Side-chain replacements in a minibinder against a bacterial two-component response regulator

The target is a bacterial two-component response regulator.

Target sequence: MLIIDDDDVARAVLLRMLTMAGHETVGARDGVEGLERFRDRPPGSPVDLVITDIFMPNQEGLATIMELRRGAPSPKIIAISGGGVRASLDVLPVAEALGAHRTLRKPFTPAEVMRVVRDVLEG

Starting binder sequence: PLDHLSPEERKAYILRAIADFLPQLEREYLKSLRAGQPADGLTEREFRRIARYMFRIARRVRQ

This is the structural model for those sequences.
């Protein structure tokens, strides 16, 4: 699975958590790097799940969701909304409309992440 | 998520979601102005950037 988040700490936590749960993981700092890594996957090792933050510095998260949904096969998509002043802005309905399968609001617990990941991969 | 919708229904749904988001963005900016633009409030620069981003997404959806 691919984790796209410009927050180095949050990205590292997600990568570690999902690797410890037995998933193959790769990280990206923005949507450009993320799409490159998604497209560069060798045959027989596709990216099945993308977890992306929506409010990255250049605001590529929603555009990244659009690009991922155009792929064939397209991955499952979890969109994450950041905290802070942007926490009062509810962008997650836009992410769902663009094709995110599930959404998460920061802050989240490891249990919440694993539950959402399980739901998306099994659903 | 939207697999049962036609391409035109999908576009309308996305554009509706953006249209519902923009008043929310405006209200948060106005709230920040009333509060005297606190450090953790929404700045004019942020408001303009997010609004432009939403319009760019809407334009791509319409193609």
């Amino acid at each position: 699975m691919l984790i796209i988040d410009d927050d180095d700490v949050a990205r590292a936590v997600l990568l570690r958590m999902l690797t410890m749960a037995g998933h193959e993981t790769v990280g990206a700092r923005d949507g450009v790097e993320g799409l490159e890594r998604f497209r560069d996957r060798p045959p027989g090792s596709p990216v099945d799940l993308v977890i992306t933050d929506i409010f990255m510095p250049n605001q590529e998260g929603l555009a990244t969701i659009m690009e991922l949904r155009r792929g064939a096969p397209s991955p499952k998509i979890i969109a994450i909304s950041g905290g802070g002043v942007r926490a009062s802005l509810d962008v997650l309905p836009v992410a769902e409309a663009l094709g995110a399968h599930r959404t998460l609001r920061k802050p989240f617990t490891p249990a919440e992440v694993m539950r959402v990941v399980r739901d998306v991969l099994e659903g | 998520p939207l697999d049962h919708l036609s391409p035109e229904e999908r576009k309308a749904y996305i554009l509706r979601a953006i249209a519902d988001f923009l008043p929310q963005l405006e209200r948060e900016y106005l709230k920040s102005l009333r509060a005297g633009q606190p450090a953790d409030g929404l700045t004019e620069r942020e408001f303009r950037r997010i609004a432009r981003y939403m319009f760019r997404i809407a334009r791509r959806v319409r193609q």

All structures and outcomes described here come from computational prediction, and none has been confirmed by experiment.

Trial 1 changes L to A at position 30 of the starting binder, the initial parent, and predicted binding is essentially unchanged. Neither side chain at this site in helix 1 keeps contact with the target. Elsewhere, binder E28 gains a salt bridge to target R86 and binder Y53 meets target F55, without evident benefit. The parent is retained.

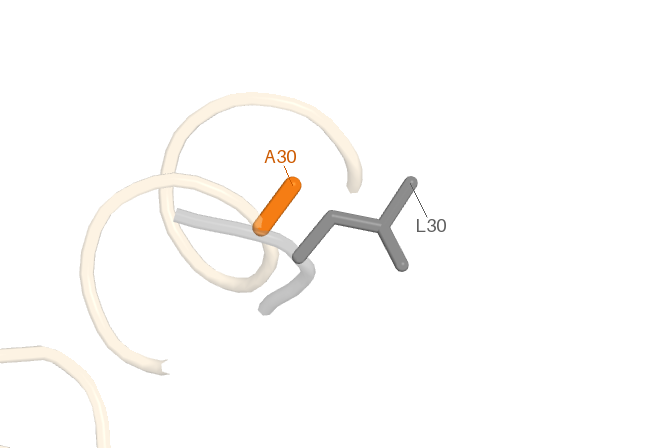
L to A at position 30, with the old side chain gray and the new one orange; target residues, blue in close-ups, are too distant to appear here. Dashes in these pictures mark polar contacts in a single prediction; some don't hold up in repeat predictions, and the text doesn't count them.

Trial 2 combines A to V at position 17, R to T at position 49 and Y to F at position 53, and is predicted to impair binding. Binder V17 adds target A97 to its contact with V94, while T49 gives up a marginal approach to target Q59. Binder Y53 hydrogen-bonds to the target backbone at Q59, L62 and A63, whereas F53 only rests against Q59. The missing hydroxyl is a plausible cause, although the replacements are not tested separately.

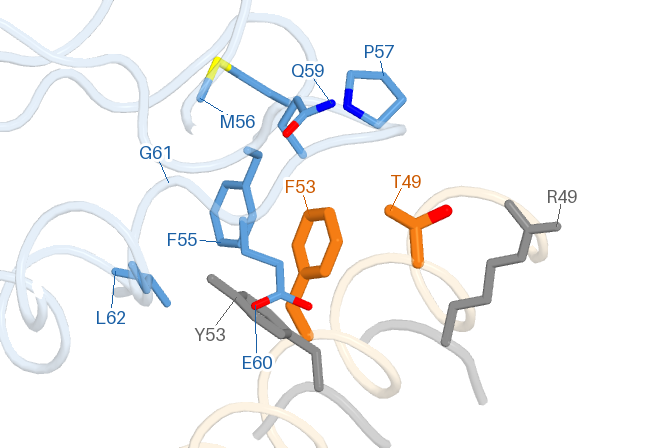
Y to F at position 53 and R to T at position 49, with target residues including Q59, E60, G61 and L62.

In trial 3, Q to F at position 37 makes no appreciable difference to the calculation. Neither residue engages the target from this binder loop, so the added ring apparently has no surface to cover. The replacement is not kept.

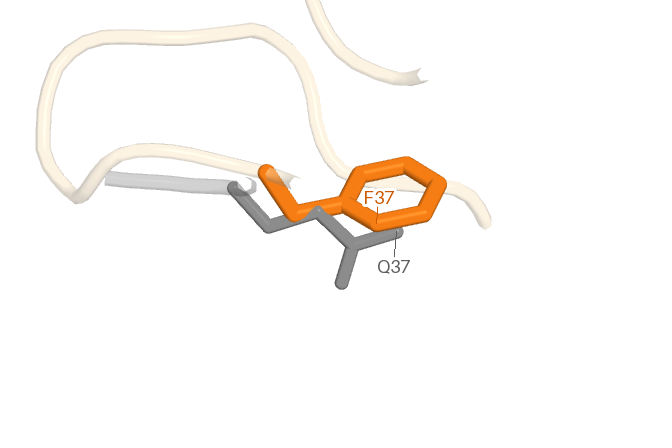
Q to F at position 37, with no target residue near enough to draw.

Trial 4 introduces Y to M at position 13, L to N at position 25 and D to F at position 40, giving a far poorer predicted binder. In the parent, Y13 lies against target A97, L25 covers target L89 and D40 grazes target V85. The variant cannot be placed reliably, so its contacts are unknown. A polar asparagine would suit the hydrophobic L89 poorly, but the other replacements may also contribute.

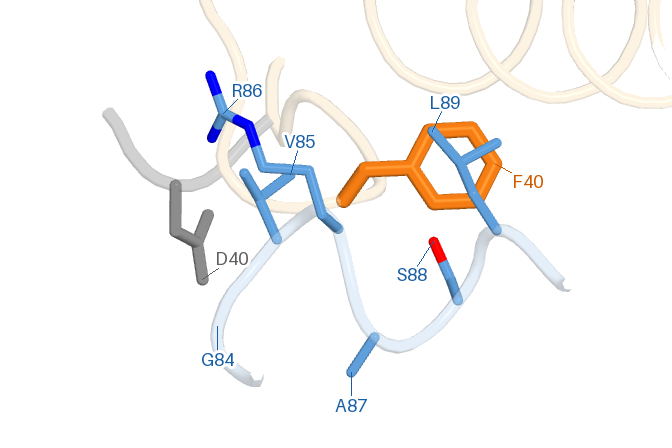
D to F at position 40, overlaid on the parent's pose beside target residues G84 to L89.

Trial 5 makes the replacements P to N at position 1, D to Y at position 40 and L to F at position 42, with a neutral predicted effect. Binder N1 loses the proline's contacts with target G99 and H101, and Y40 remains at the fringe of target V85. The larger F42 settles against target V85 and L89, where leucine only brushed V85. The gain and loss may offset each other, or both may be minor. The parent stands.

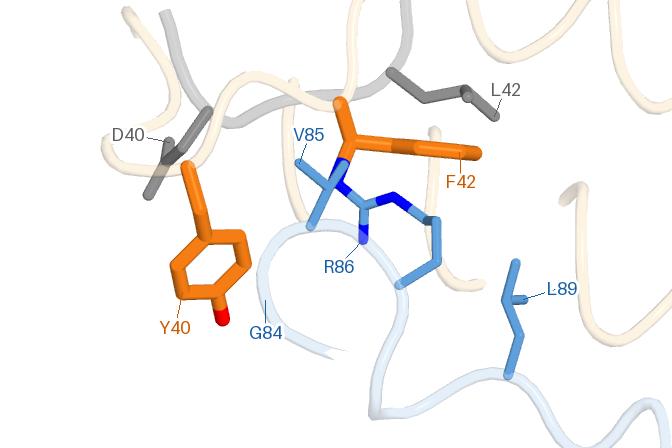
L to F at position 42 and D to Y at position 40, near target G84, V85, R86 and L89.

Trial 6, with D to F at position 40, G to Q at position 41 and V to W at position 61, is disfavored by the calculation. The original residues are peripheral, with binder D40 and G41 skimming target V85 and binder V61 just reaching target M66 and L98. No dependable binding arrangement emerges for the variant. Loss of a flexible loop glycine or crowding by tryptophan could be responsible, as could F40, which is shared with trial 4.

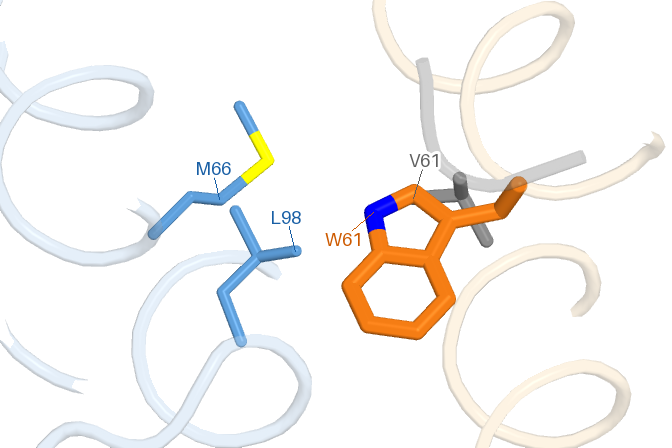
V to W at position 61, beside target M66 and L98.

Trial 7 changes L to Y at position 2 and is predicted to improve binding. The leucine contacts target A97, whereas the tyrosine lies against target R69, L98 and G99. Its broad ring and polar tip plausibly suit a patch that mixes a hydrophobic side chain, an arginine and exposed backbone. The gain comes despite binder P1 losing touch with target H101, and this variant becomes the parent.

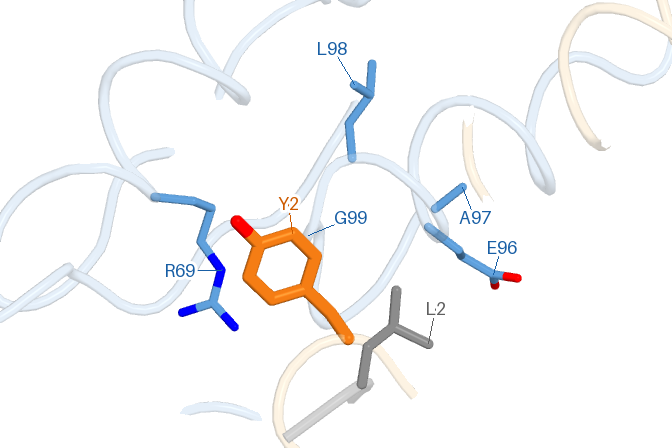
L to Y at position 2, with target R69 and E96 to G99.

In trial 8, L to V at position 33 leaves predicted binding about level with the new parent. This helix 1 position has no lasting target contact with either side chain. An added contact between binder R60 and target M66 brings no clear advantage, and the replacement is dropped.

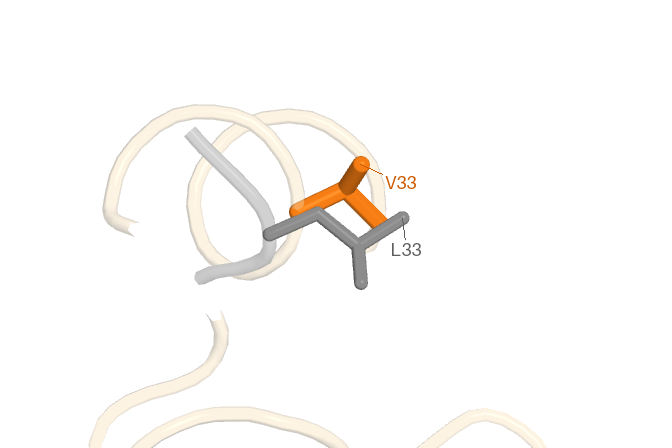
L to V at position 33, with no target residue within drawing range.

Trial 9, A to P at position 39, is neither favored nor disfavored by the calculation. The alanine stays clear of the target, and the proline only grazes target R86. The binder loop seems to tolerate a more rigid residue without profiting from it, and A39 stays.

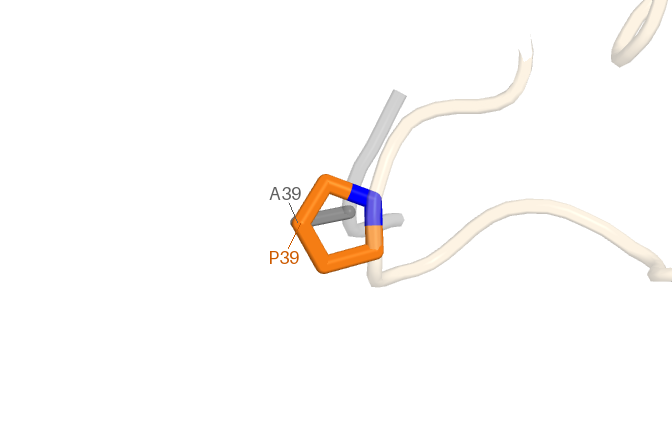
A to P at position 39, shown without target residues.

Trial 10 changes R to A at position 34 and yields a comparable predicted binder. Neither residue holds a contact with the target, which suggests that this positive charge on helix 1 contributes little to recognition. The parent is unchanged.

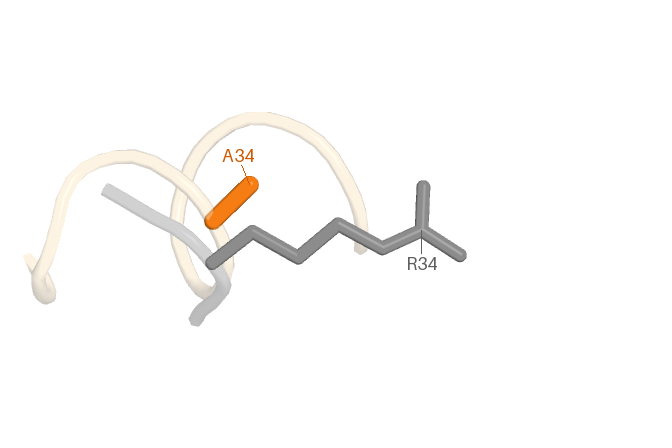
R to A at position 34, with the target too far away to be drawn.

Trial 11 combines P to S at position 1, Y to L at position 2 and F to R at position 55, and the result is a poorer predicted binder. Binder positions 1 and 55 make no stable target contact before or after. L2 falls back onto target A97 and gives up R69, L98 and G99. Because this reverses trial 7, loss of the tyrosine is the likeliest explanation.

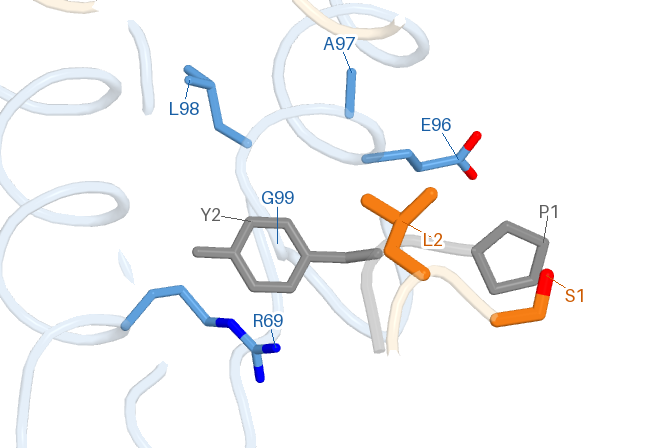
Y to L at position 2 and P to S at position 1, with target R69 and E96 to G99.

In trial 12, F to E at position 21 is predicted to impair binding severely. Binder F21 sits on target L89, D90, V91 and V94, and without it the binder has no well-defined placement. Glutamate removes the aromatic surface and would bring a negative charge onto a largely hydrophobic patch next to the acidic D90. As the only replacement in this trial, it points to F21 as an anchor of the modelled interface.

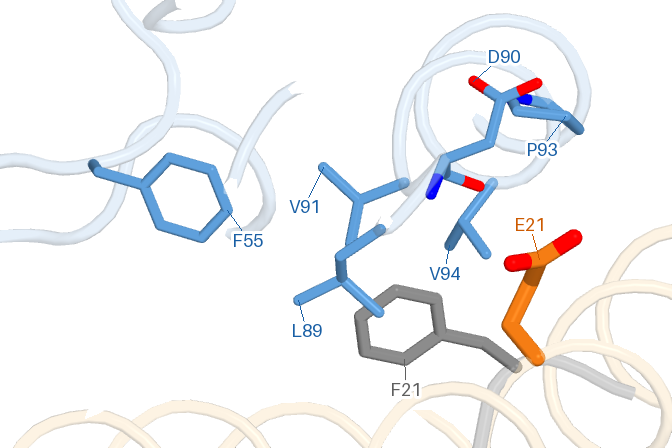
F to E at position 21, among target residues including L89, D90, V91 and V94.

Trial 13 introduces P to S at position 1, Y to N at position 13 and I to G at position 14, a combination the calculation favors. Binder position 1 remains off the target. Binder Y13 had rested on target A97, and I14 on target A97 and L98, but their smaller successors hardly reach these residues.

Elsewhere, binder Y2 gains target A97, and binder L42 meets target L89 as binder Q24 leaves it. Binder Y53 gains a hydrogen bond to the target backbone at I54 and loses those at Q59 and A63. Reduced bulk on helix 1 may let the binder settle differently, but the contacts do not clearly explain the gain, and no single replacement can be credited. All three pass into the new parent.

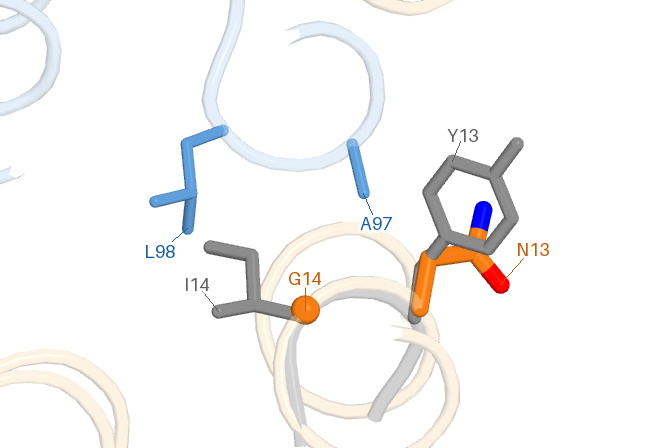
I to G at position 14 and Y to N at position 13, opposite target A97 and L98.

Trial 14 makes the replacements Y to F at position 2, E to L at position 46 and R to G at position 56, and is strongly disfavored by the calculation. In the parent, Y2 covers target R69 and A97 to G99, while E46 forms a salt bridge with target R86. Binder R56 pairs with target E60 and hydrogen-bonds to the backbone of target Q59. The variant's position on the target is uncertain. It lacks the charges for these pairings and the tyrosine hydroxyl, and glycine may weaken helix 2, so several causes are possible.

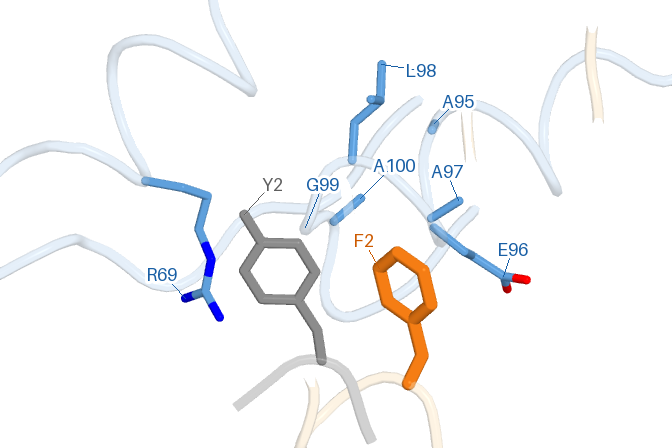
Y to F at position 2, superimposed on the parent's pose with target R69 and A95 to A100.

Trial 15 combines N to M at position 13, I to W at position 18 and Y to V at position 53, producing a much poorer predicted binder. Binder N13 and I18 only skim target A97 and V94, respectively. Binder Y53, by contrast, nestles against target F55, Q59 and L62 and hydrogen-bonds to the target backbone at I54, G61 and L62. No reliable complex is obtained for the variant. Valine has neither the reach nor the hydroxyl for that role, a reading consistent with trial 2, although M13 or the bulky W18 may add to the loss.

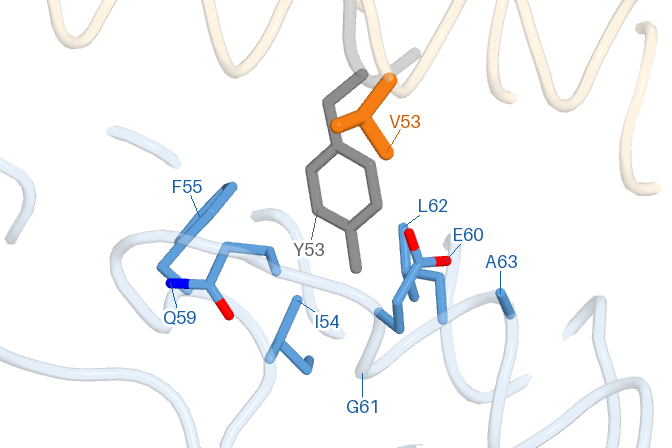
Y to V at position 53, laid onto the parent's pose with target I54, F55 and Q59 to A63.

In trial 16, Y to Q at position 2, L to Y at position 42 and R to L at position 60 together are predicted to impair binding. Of the patch covered by the tyrosine, binder Q2 keeps only target A97. Binder Y42 leaves target L89 for a glancing approach to R86, and binder L60 holds target M66 but loses A63. Packing thins at every replaced site, with the change at position 2 resembling that in trial 11.

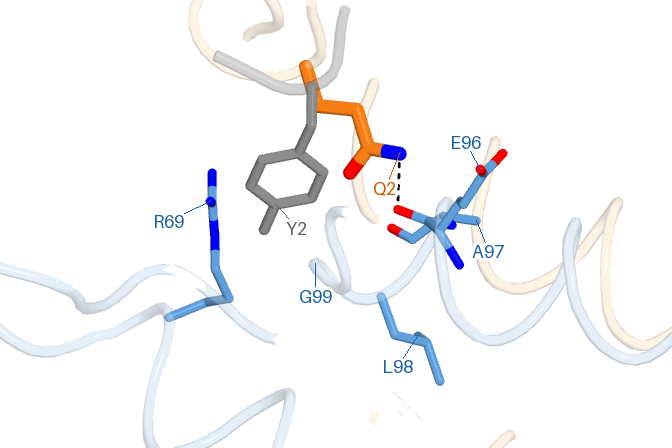
Y to Q at position 2, beside target R69 and E96 to G99.

Trial 17 changes P to A at position 23 and gives a better predicted binder. Neither residue has a steady contact with the target, so direct interactions do not account for the result. Proline lacks the backbone amide hydrogen needed for regular helical bonding, and alanine may therefore stabilize helix 1 near binder F21, Q24 and L25. The replacement is kept.

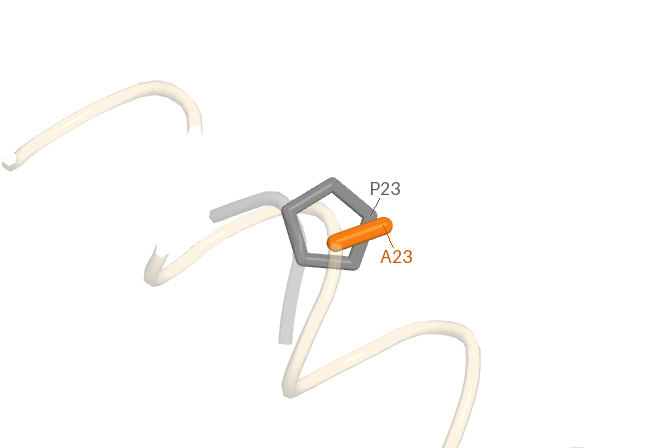
P to A at position 23, with no target residue close enough to show.

The variant from trial 17 is the best design overall and a far better predicted binder than the start. It carries P to S at position 1, L to Y at position 2, Y to N at position 13, I to G at position 14 and P to A at position 23.

Final binder sequence: SYDHLSPEERKANGLRAIADFLAQLEREYLKSLRAGQPADGLTEREFRRIARYMFRIARRVRQ

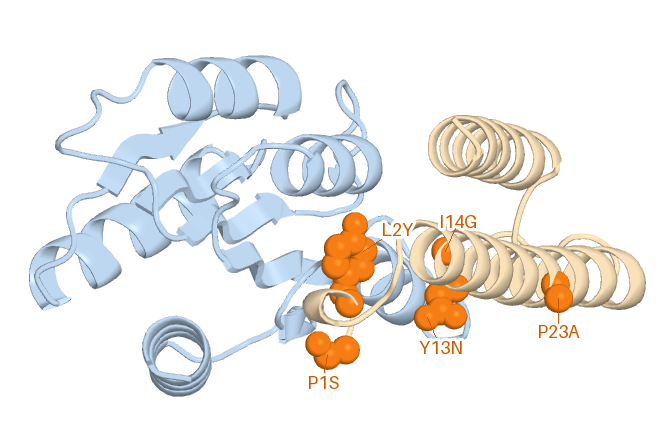
The whole final complex, with the target pale blue, the binder pale orange and side chains that differ from the start as orange spheres.

Against this target, the predictions favor aromatic side chains at binder positions 2, 21 and 53. Tyrosine at position 2 spans target R69 and A97 to G99, and phenylalanine at position 21 covers the hydrophobic surface of target L89, V91 and V94. Both preferences are supported by single replacements. Tyrosine at position 53 offers a ring to target F55 and L62 and hydrogen bonds to the nearby backbone, although its importance is inferred from combined replacements.

Around these anchors, the modelled interface uses nonpolar side chains: binder A17 on target V94, L25 on target L89, and M54, I57 and V61 along the target helix bearing L62, A63 and M66. Binder Q24 and E28 hydrogen-bond to the target's D90 backbone and S88, respectively, while binder E46, R56, D3 and R60 form salt bridges with target R86, E60, R69 and E67, in that order. None of these supporting positions is tested alone.

The predictions also favor alanine over proline within helix 1 and accommodate small residues at binder positions 13 and 14, while replacements at the outlying positions 30, 33, 34, 37 and 39 offer no clear gain. They disfavor an acidic residue at position 21, as well as the combinations that remove either anchoring tyrosine, strip the charges from positions 46 and 56, or place phenylalanine at position 40 alongside a polar residue at 25 or larger residues at 41 and 61.